# Mutating a minibinder against a MarR family regulator

The target is a DNA-binding MarR family transcriptional regulator from Bacillales.

Target sequence: MNLSLHEYISIIIHQTDLTLTSYVKNQLAPYNLAPEQNLVMMLLWEKDGLNQNEIAEQLVKDKTNVARMLSNLEQKGFIQRVCPKNDRRSLRVYLTEEGKQLGNHIIPLTEEFNDLVNKGITNEELNELKRILTKISNNVK

Starting minibinder: NEENEDEMDLEDFIRLMADLYRQYEMFLEAFLKGKISAEEFMEQLEDLGEMVVDAIRQYAEYLRRLREQQ

In silico complex, binder last:
Amino acid sequence: MNLSLHEYISIIIHQTDLTLTSYVKNQLAPYNLAPEQNLVMMLLWEKDGLNQNEIAEQLVKDKTNVARMLSNLEQKGFIQRVCPKNDRRSLRVYLTEEGKQLGNHIIPLTEEFNDLVNKGITNEELNELKRILTKISNNVK
Amino acid sequence: NEENEDEMDLEDFIRLMADLYRQYEMFLEAFLKGKISAEEFMEQLEDLGEMVVDAIRQYAEYLRRLREQQ
Repeated sequence: MNLSLHEYISIIIHQTDLTLTSYVKNQLAPYNLAPEQNLVMMLLWEKDGLNQNEIAEQLVKDKTNVARMLSNLEQKGFIQRVCPKNDRRSLRVYLTEEGKQLGNHIIPLTEEFNDLVNKGITNEELNELKRILTKISNNVK
Repeated sequence: NEENEDEMDLEDFIRLMADLYRQYEMFLEAFLKGKISAEEFMEQLEDLGEMVVDAIRQYAEYLRRLREQQ
């Protein structure tokens, strides 16, 4: 009998993440988009033309992982990468027309999901939760 | 976490290495056309090199895990 697993906050966070990720994966599957790829797309829908290093920094992911995600998205036809004429940083990432139109479907789904997740939770509770999660994350850095 | 782990199996590795080579070609062309300086080109090569090493390391780890499962 496993008597203490549900008392460890790290396990609760992990199980919550698994539940949320499973839901999002099912919602995105019809659009040929994995949950982590959607994070990249959300950044680009907000601001197109980000370079690869900016995307890695914002997602807190290493460059190799981001390169894999961008390669897959480009192969799916949602983005394209170009070497800018006078930019010293890295390839710039632009939405294709198909990638822009994908946002018309995904952004409303994301808003719906956020409403579902926050149901019954006050803004004060959400802000405190964000603060606590940030503190927990920083404790292991 | 084996299901959410970013495993680098053979297909993933080949696809990533091909992508990195394509990035190299893009930067090389930009350098040869004068769009970027030699210093800028060398910076991009260093970044690409890091990613190649990381990809190889991840693939080697995948092979190690696969062997241990048998």

Every structure and binding outcome here is computed, not measured.

## E3->F and E40->P

The starting binder has no reliable pose, so its E3 and E40 have no assignable contacts. Do E3->F and E40->P make a better, worse or equivalent binder?

A better one, by prediction, and this candidate becomes the incumbent. F3, in the opening loop, rests against target R68 and M69, while P40, in helix 2, meets target D87. Trading charges for nonpolar surface may help the binder settle, though neither mutation can be credited alone.

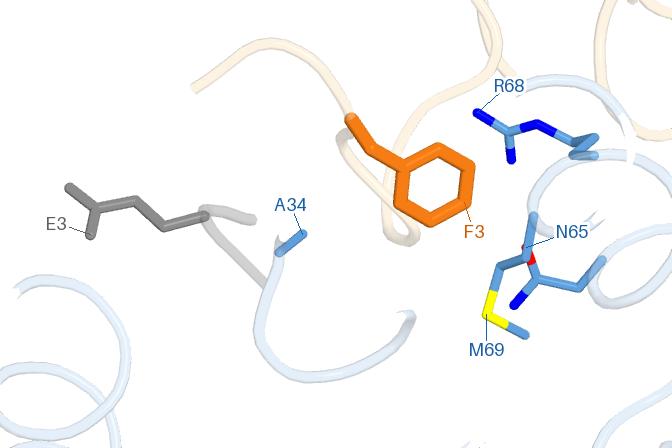
E3->F near target N65, R68 and M69, with the old binder overlaid on the new pose (old side chain gray, new orange, target residues blue). Dashes in these pictures mark polar contacts in a single prediction; the text follows the consensus of the predictions, so the two can differ.

## D12->A and A30->E

In binder helix 1, D12 forms a salt bridge with target R68, and A30 touches target C83. Do D12->A and A30->E raise, lower or preserve binding?

They preserve predicted binding, and the incumbent stays. A12 only grazes target R68, E30 still touches target C83, and binder F3 loses its packing. The salt bridge appears dispensable here.

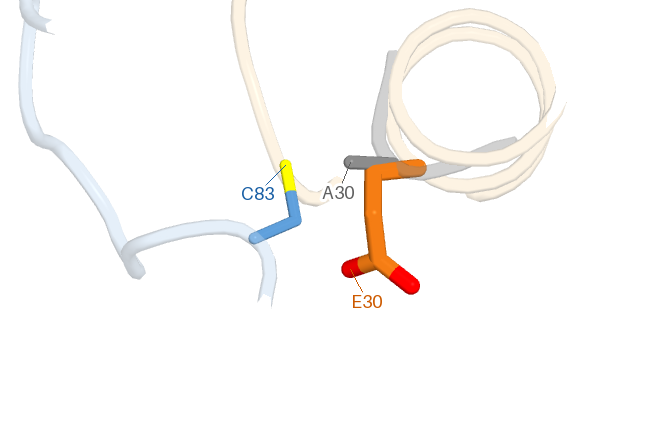
A30->E beside target C83.

## E2->V and R22->Y

Binder loop residue E2 has no steady contact, while R22 in helix 1 pairs with target E74 and lies near the like-charged target R81. Are E2->V and R22->Y predicted to strengthen or weaken binding?

To weaken it, so both are dropped. The candidate has no dependable pose. Losing the salt bridge may be responsible, but the valine could also contribute.

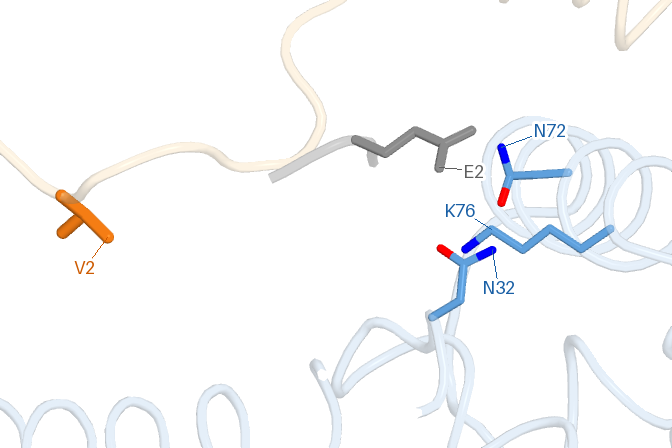
E2->V overlaid on the earlier pose, with target N32, N72 and K76.

## R15->L

R15, in binder helix 1, makes no lasting contact with the target. Is binding enhanced by R15->L?

No, predicted binding is essentially unaltered, and the incumbent keeps arginine. Leucine brushes target S71 and Q75, probably too lightly to matter.

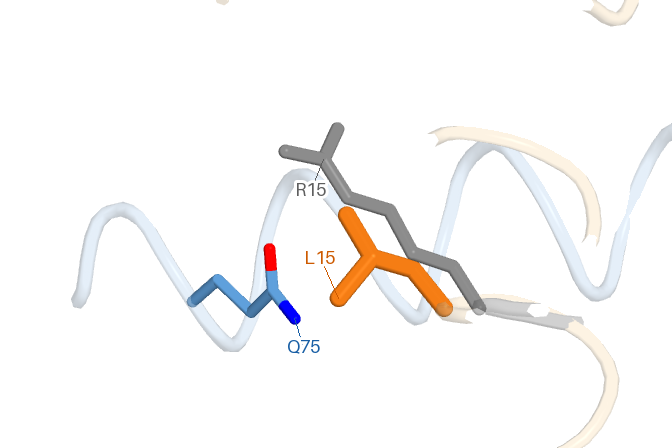
R15->L beside target Q75.

## D19->S

D19, in binder helix 1, touches target S71 and bridges to target R81, but sits near the acidic target E74. Should D19->S strengthen or weaken binding?

Neither: predicted binding stays about the same, and D19 remains. Serine hydrogen-bonds to target R81, and several other contacts shift. Relief from repulsion may offset the lost salt bridge.

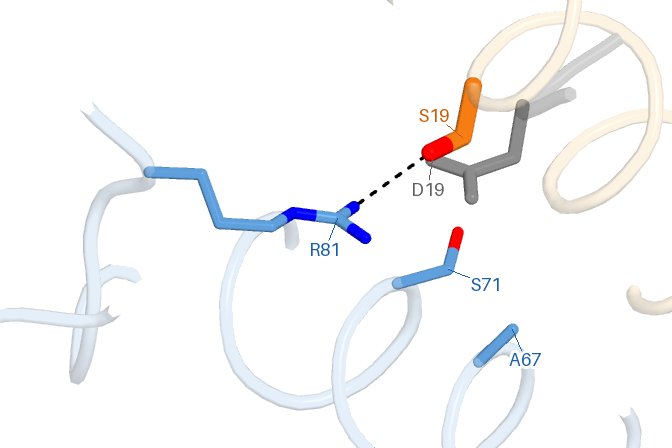
D19->S with target A67, S71 and R81.

## Q23->F and D54->S

Binder Q23, in helix 1, hydrogen-bonds to target Q52 and touches target L91. Binder D54, in helix 2, hydrogen-bonds to target T64 near the acidic target D62. How do Q23->F and D54->S affect binding strength?

Computed strength is unaffected, and neither is kept. F23 lies against target R81 and L91, perhaps trading a hydrogen bond for packing. S54 retains the bond to target T64, which apparently needs no charge.

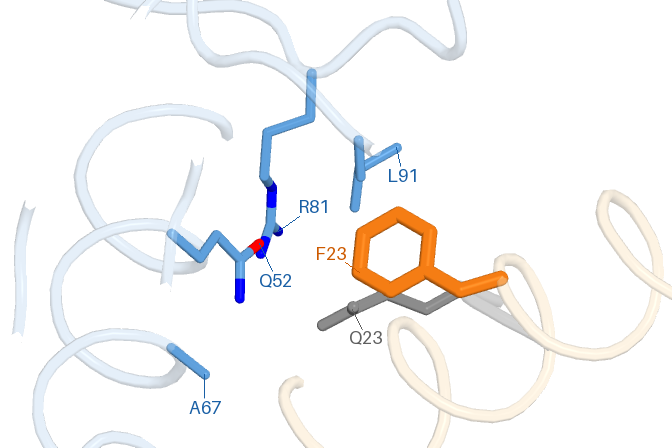
Q23->F among target Q52, A67, R81 and L91.

## L16->P and D47->T

Binder L16, in helix 1, rests on target A67 and R68, and D47, in helix 2, pairs with target K63. Is the binder better, worse or equivalent with L16->P and D47->T?

It is predicted to be far worse and is discarded. No convincing pose remains. Proline lacks the backbone NH that a helix relies on and may distort helix 1, though the lost salt bridge could matter too.

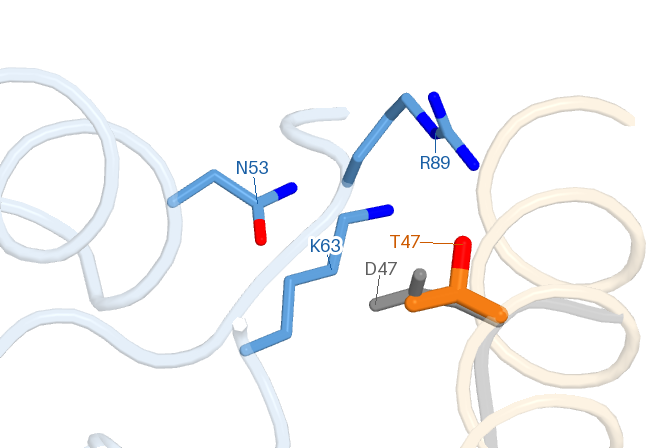
D47->T overlaid on the earlier pose, with target N53, K63 and R89.

## E5->H and Q44->G

Binder loop residue E5 bridges to target K61 and hydrogen-bonds to target N65, close to the acidic target E36. Q44, in binder helix 2, bonds to the backbone of target R89. Do E5->H and Q44->G raise, lower or preserve binding?

They preserve it in the prediction, leaving the incumbent in place. Both new residues make only glancing contact, but binder E43 and D47 engage target R89, which may compensate.

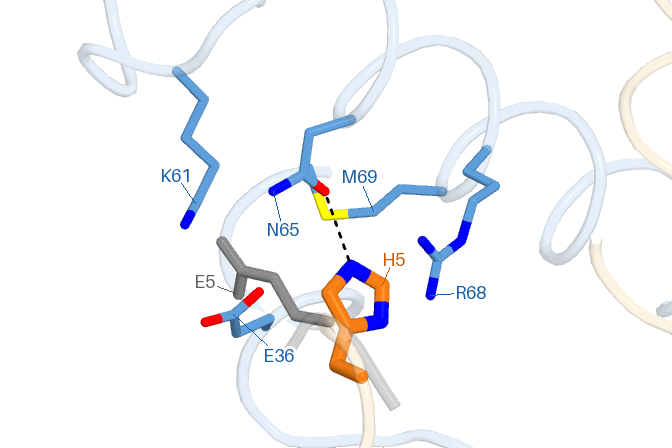
E5->H with target E36, K61, N65, R68 and M69.

## F3->P and I36->V

In the binder's loops, F3 lies against target R68 and M69, and I36 skims target P84 and D87. What is the binding outcome of F3->P and I36->V?

Predicted binding is unchanged, and neither is adopted. P3 has no stable contact, while V36 skims the same residues as before. The ring at position 3 seems unnecessary in this incumbent.

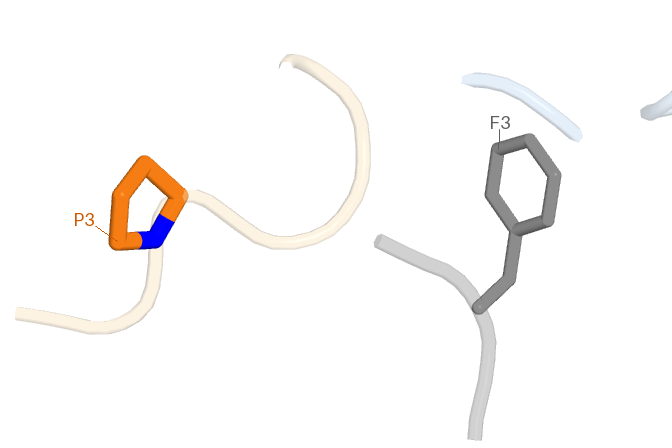
F3->P with the old binder overlaid on the new pose and no target residue close enough to draw.

## Q58->M

Q58, in binder helix 2, only brushes target D62, T64 and R68. Does Q58->M enhance binding?

Yes, predicted binding is enhanced, making this the incumbent. Methionine settles against target T64, whose methyl group plausibly suits a flexible, nonpolar neighbour. The opening loop also adjusts: binder F3 gains contact with target E36 and N65, and binder E5 no longer sits near the like-charged target E36.

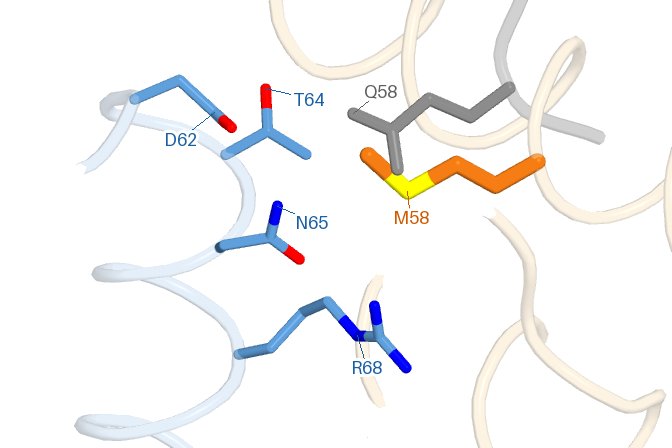
Q58->M with target D62, T64, N65 and R68.

## R15->L and A30->F

In binder helix 1, R15 now hydrogen-bonds to target Q75, and A30 scarcely reaches target C83. Are R15->L and A30->F predicted to strengthen or weaken binding?

To strengthen it, and both carry forward. L15 leans on target Q75, F30 covers target C83 and R88, and binder I36 also meets target R88. Leucine alone made little difference earlier, which points toward the ring's added surface, but that was in a different incumbent.

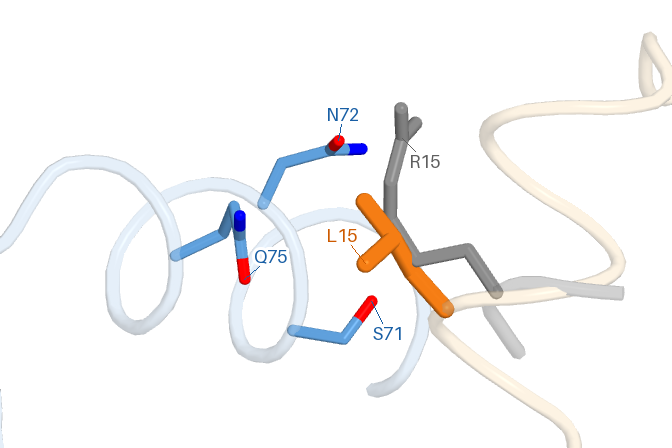
R15->L with target S71, N72 and Q75.

## D12->N and A55->K

Binder D12 now pairs with target R68 and hydrogen-bonds to target N72, while A55, in helix 2, grazes target T64. What do D12->N and A55->K do to binding strength?

Predicted strength falls sharply, no reliable pose survives, and the incumbent stands. Since alanine was tolerated at position 12 earlier, a long, charged lysine crowding target T64 is the likelier cause, though it is not tested alone.

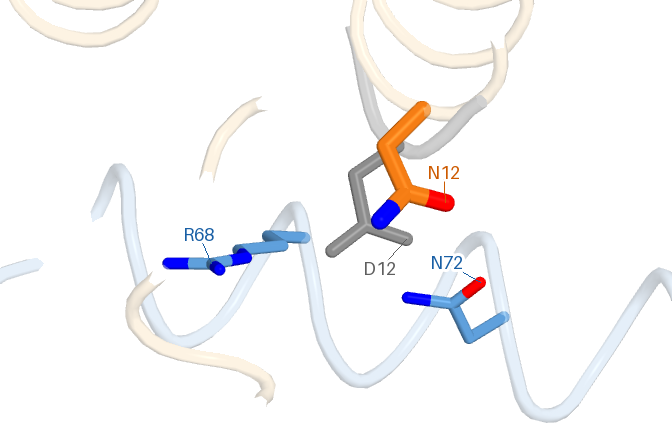
D12->N overlaid on the earlier pose, with target R68 and N72.

## F3->E and M58->Q

Binder F3 touches target E36, N65, R68 and M69, and binder M58 rests on target T64. Do F3->E and M58->Q, which restore the starting residues, give a better, worse or equivalent binder?

A far worse one by prediction, so neither is kept. E3 finds no steady partner, Q58 makes only faint contact, and binder E5 and D6 end up near the acidic target E36. Lost packing and added repulsion probably combine, with each mutation's share unknown.

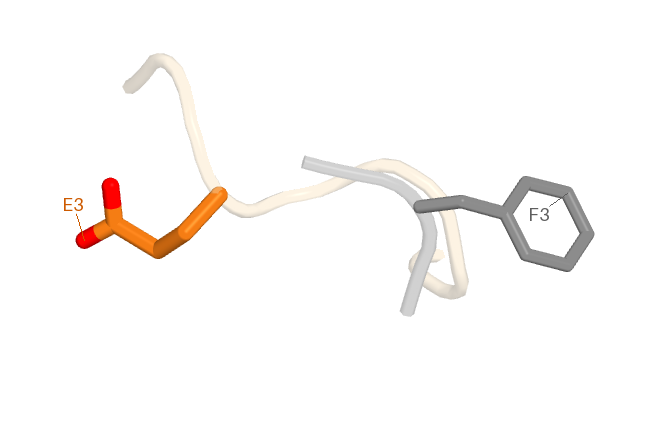
F3->E with the old binder overlaid on the new pose and no target residue close enough to draw.

## K35->E and Q44->R

Binder loop residue K35 lies against target R88, positive beside positive, and binder Q44 bonds to the backbone of target R89. Do K35->E and Q44->R raise, lower or preserve binding?

They raise predicted binding, and the candidate becomes the incumbent. E35 forms a salt bridge with target R88, while R44 hardly reaches target R89. Turning repulsion into attraction is the natural explanation, although the mutations are not separated.

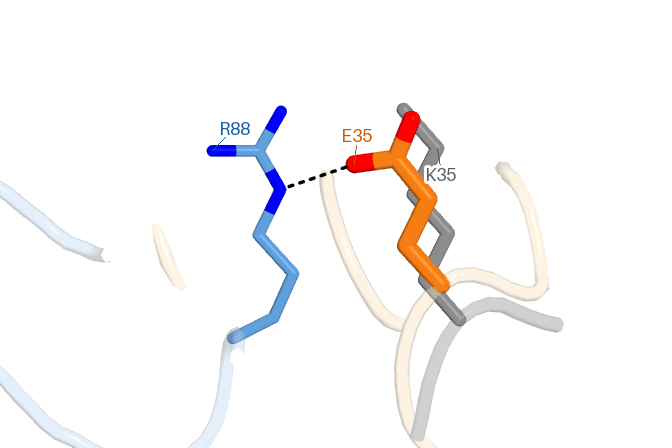
K35->E beside target R88.

## N1->S and M51->L

N1, at the binder's tip, has no steady contact, and M51, in helix 2, sits against target K63 and T64. How does binding fare with N1->S and M51->L?

Predicted binding is impaired, and both are dropped. S1 stays free and L51 keeps methionine's partners, so the local contacts do not explain the decline. Elsewhere, binder D12 loses its bond to target N72, and binder E5 approaches target E36.

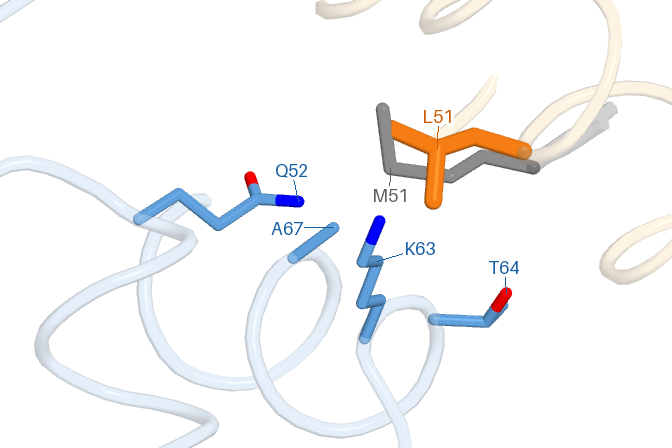
M51->L with target Q52, K63, T64 and A67.

## P40->E

P40, in binder helix 2, now rests against target R89. Is binding enhanced by P40->E?

No, predicted binding is essentially unaltered, and proline stays. Glutamate keeps the contact and adds a salt bridge to target R89, whose benefit may be cancelled by the cost of shedding water.

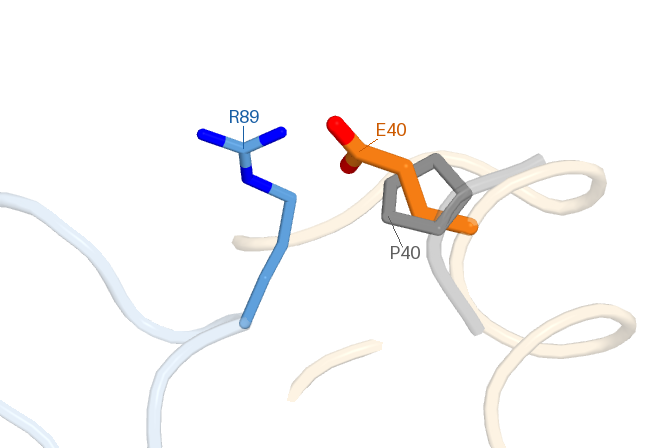
P40->E beside target R89.

## What this target wants from a binder

The best design carries E3->F, R15->L, A30->F, K35->E, E40->P, Q44->R and Q58->M. It is predicted to bind far better than the start, with a confidently modelled interface.

Final sequence: NEFNEDEMDLEDFILLMADLYRQYEMFLEFFLKGEISAEPFMERLEDLGEMVVDAIRMYAEYLRRLREQQ

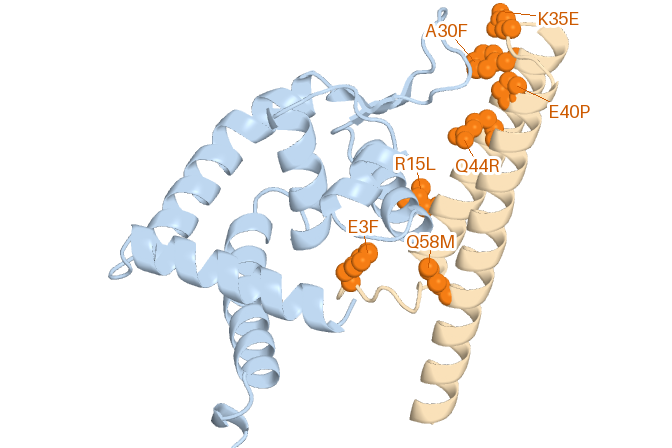
The final complex, with the target pale blue, the binder pale orange and side chains that differ from the start as orange spheres.

The predictions favor nonpolar packing along both binder helices. The clearest case is M58 against target T64, alongside binder M51. In helix 1, L16 meets target A67 and R68, L15 meets target S71, N72 and Q75, and the aromatic F30 covers target C83 and R88. Binder F3 adds loop packing around target R68 and M69, though it was replaceable before M58 arrived.

They also favor acidic side chains facing the target's basic ones: binder E35 with target R88, and binder D47 and E50 with target K63. Not every salt bridge counts, however, as those at binder positions 5, 12, 19 and 40 appear optional where tested.

The predictions argue against proline within helix 1, lysine at binder position 55, and acidic residues gathered near target E36. They also suggest keeping binder R22 and M51. Each of these cautions rests on paired mutations and remains an inference.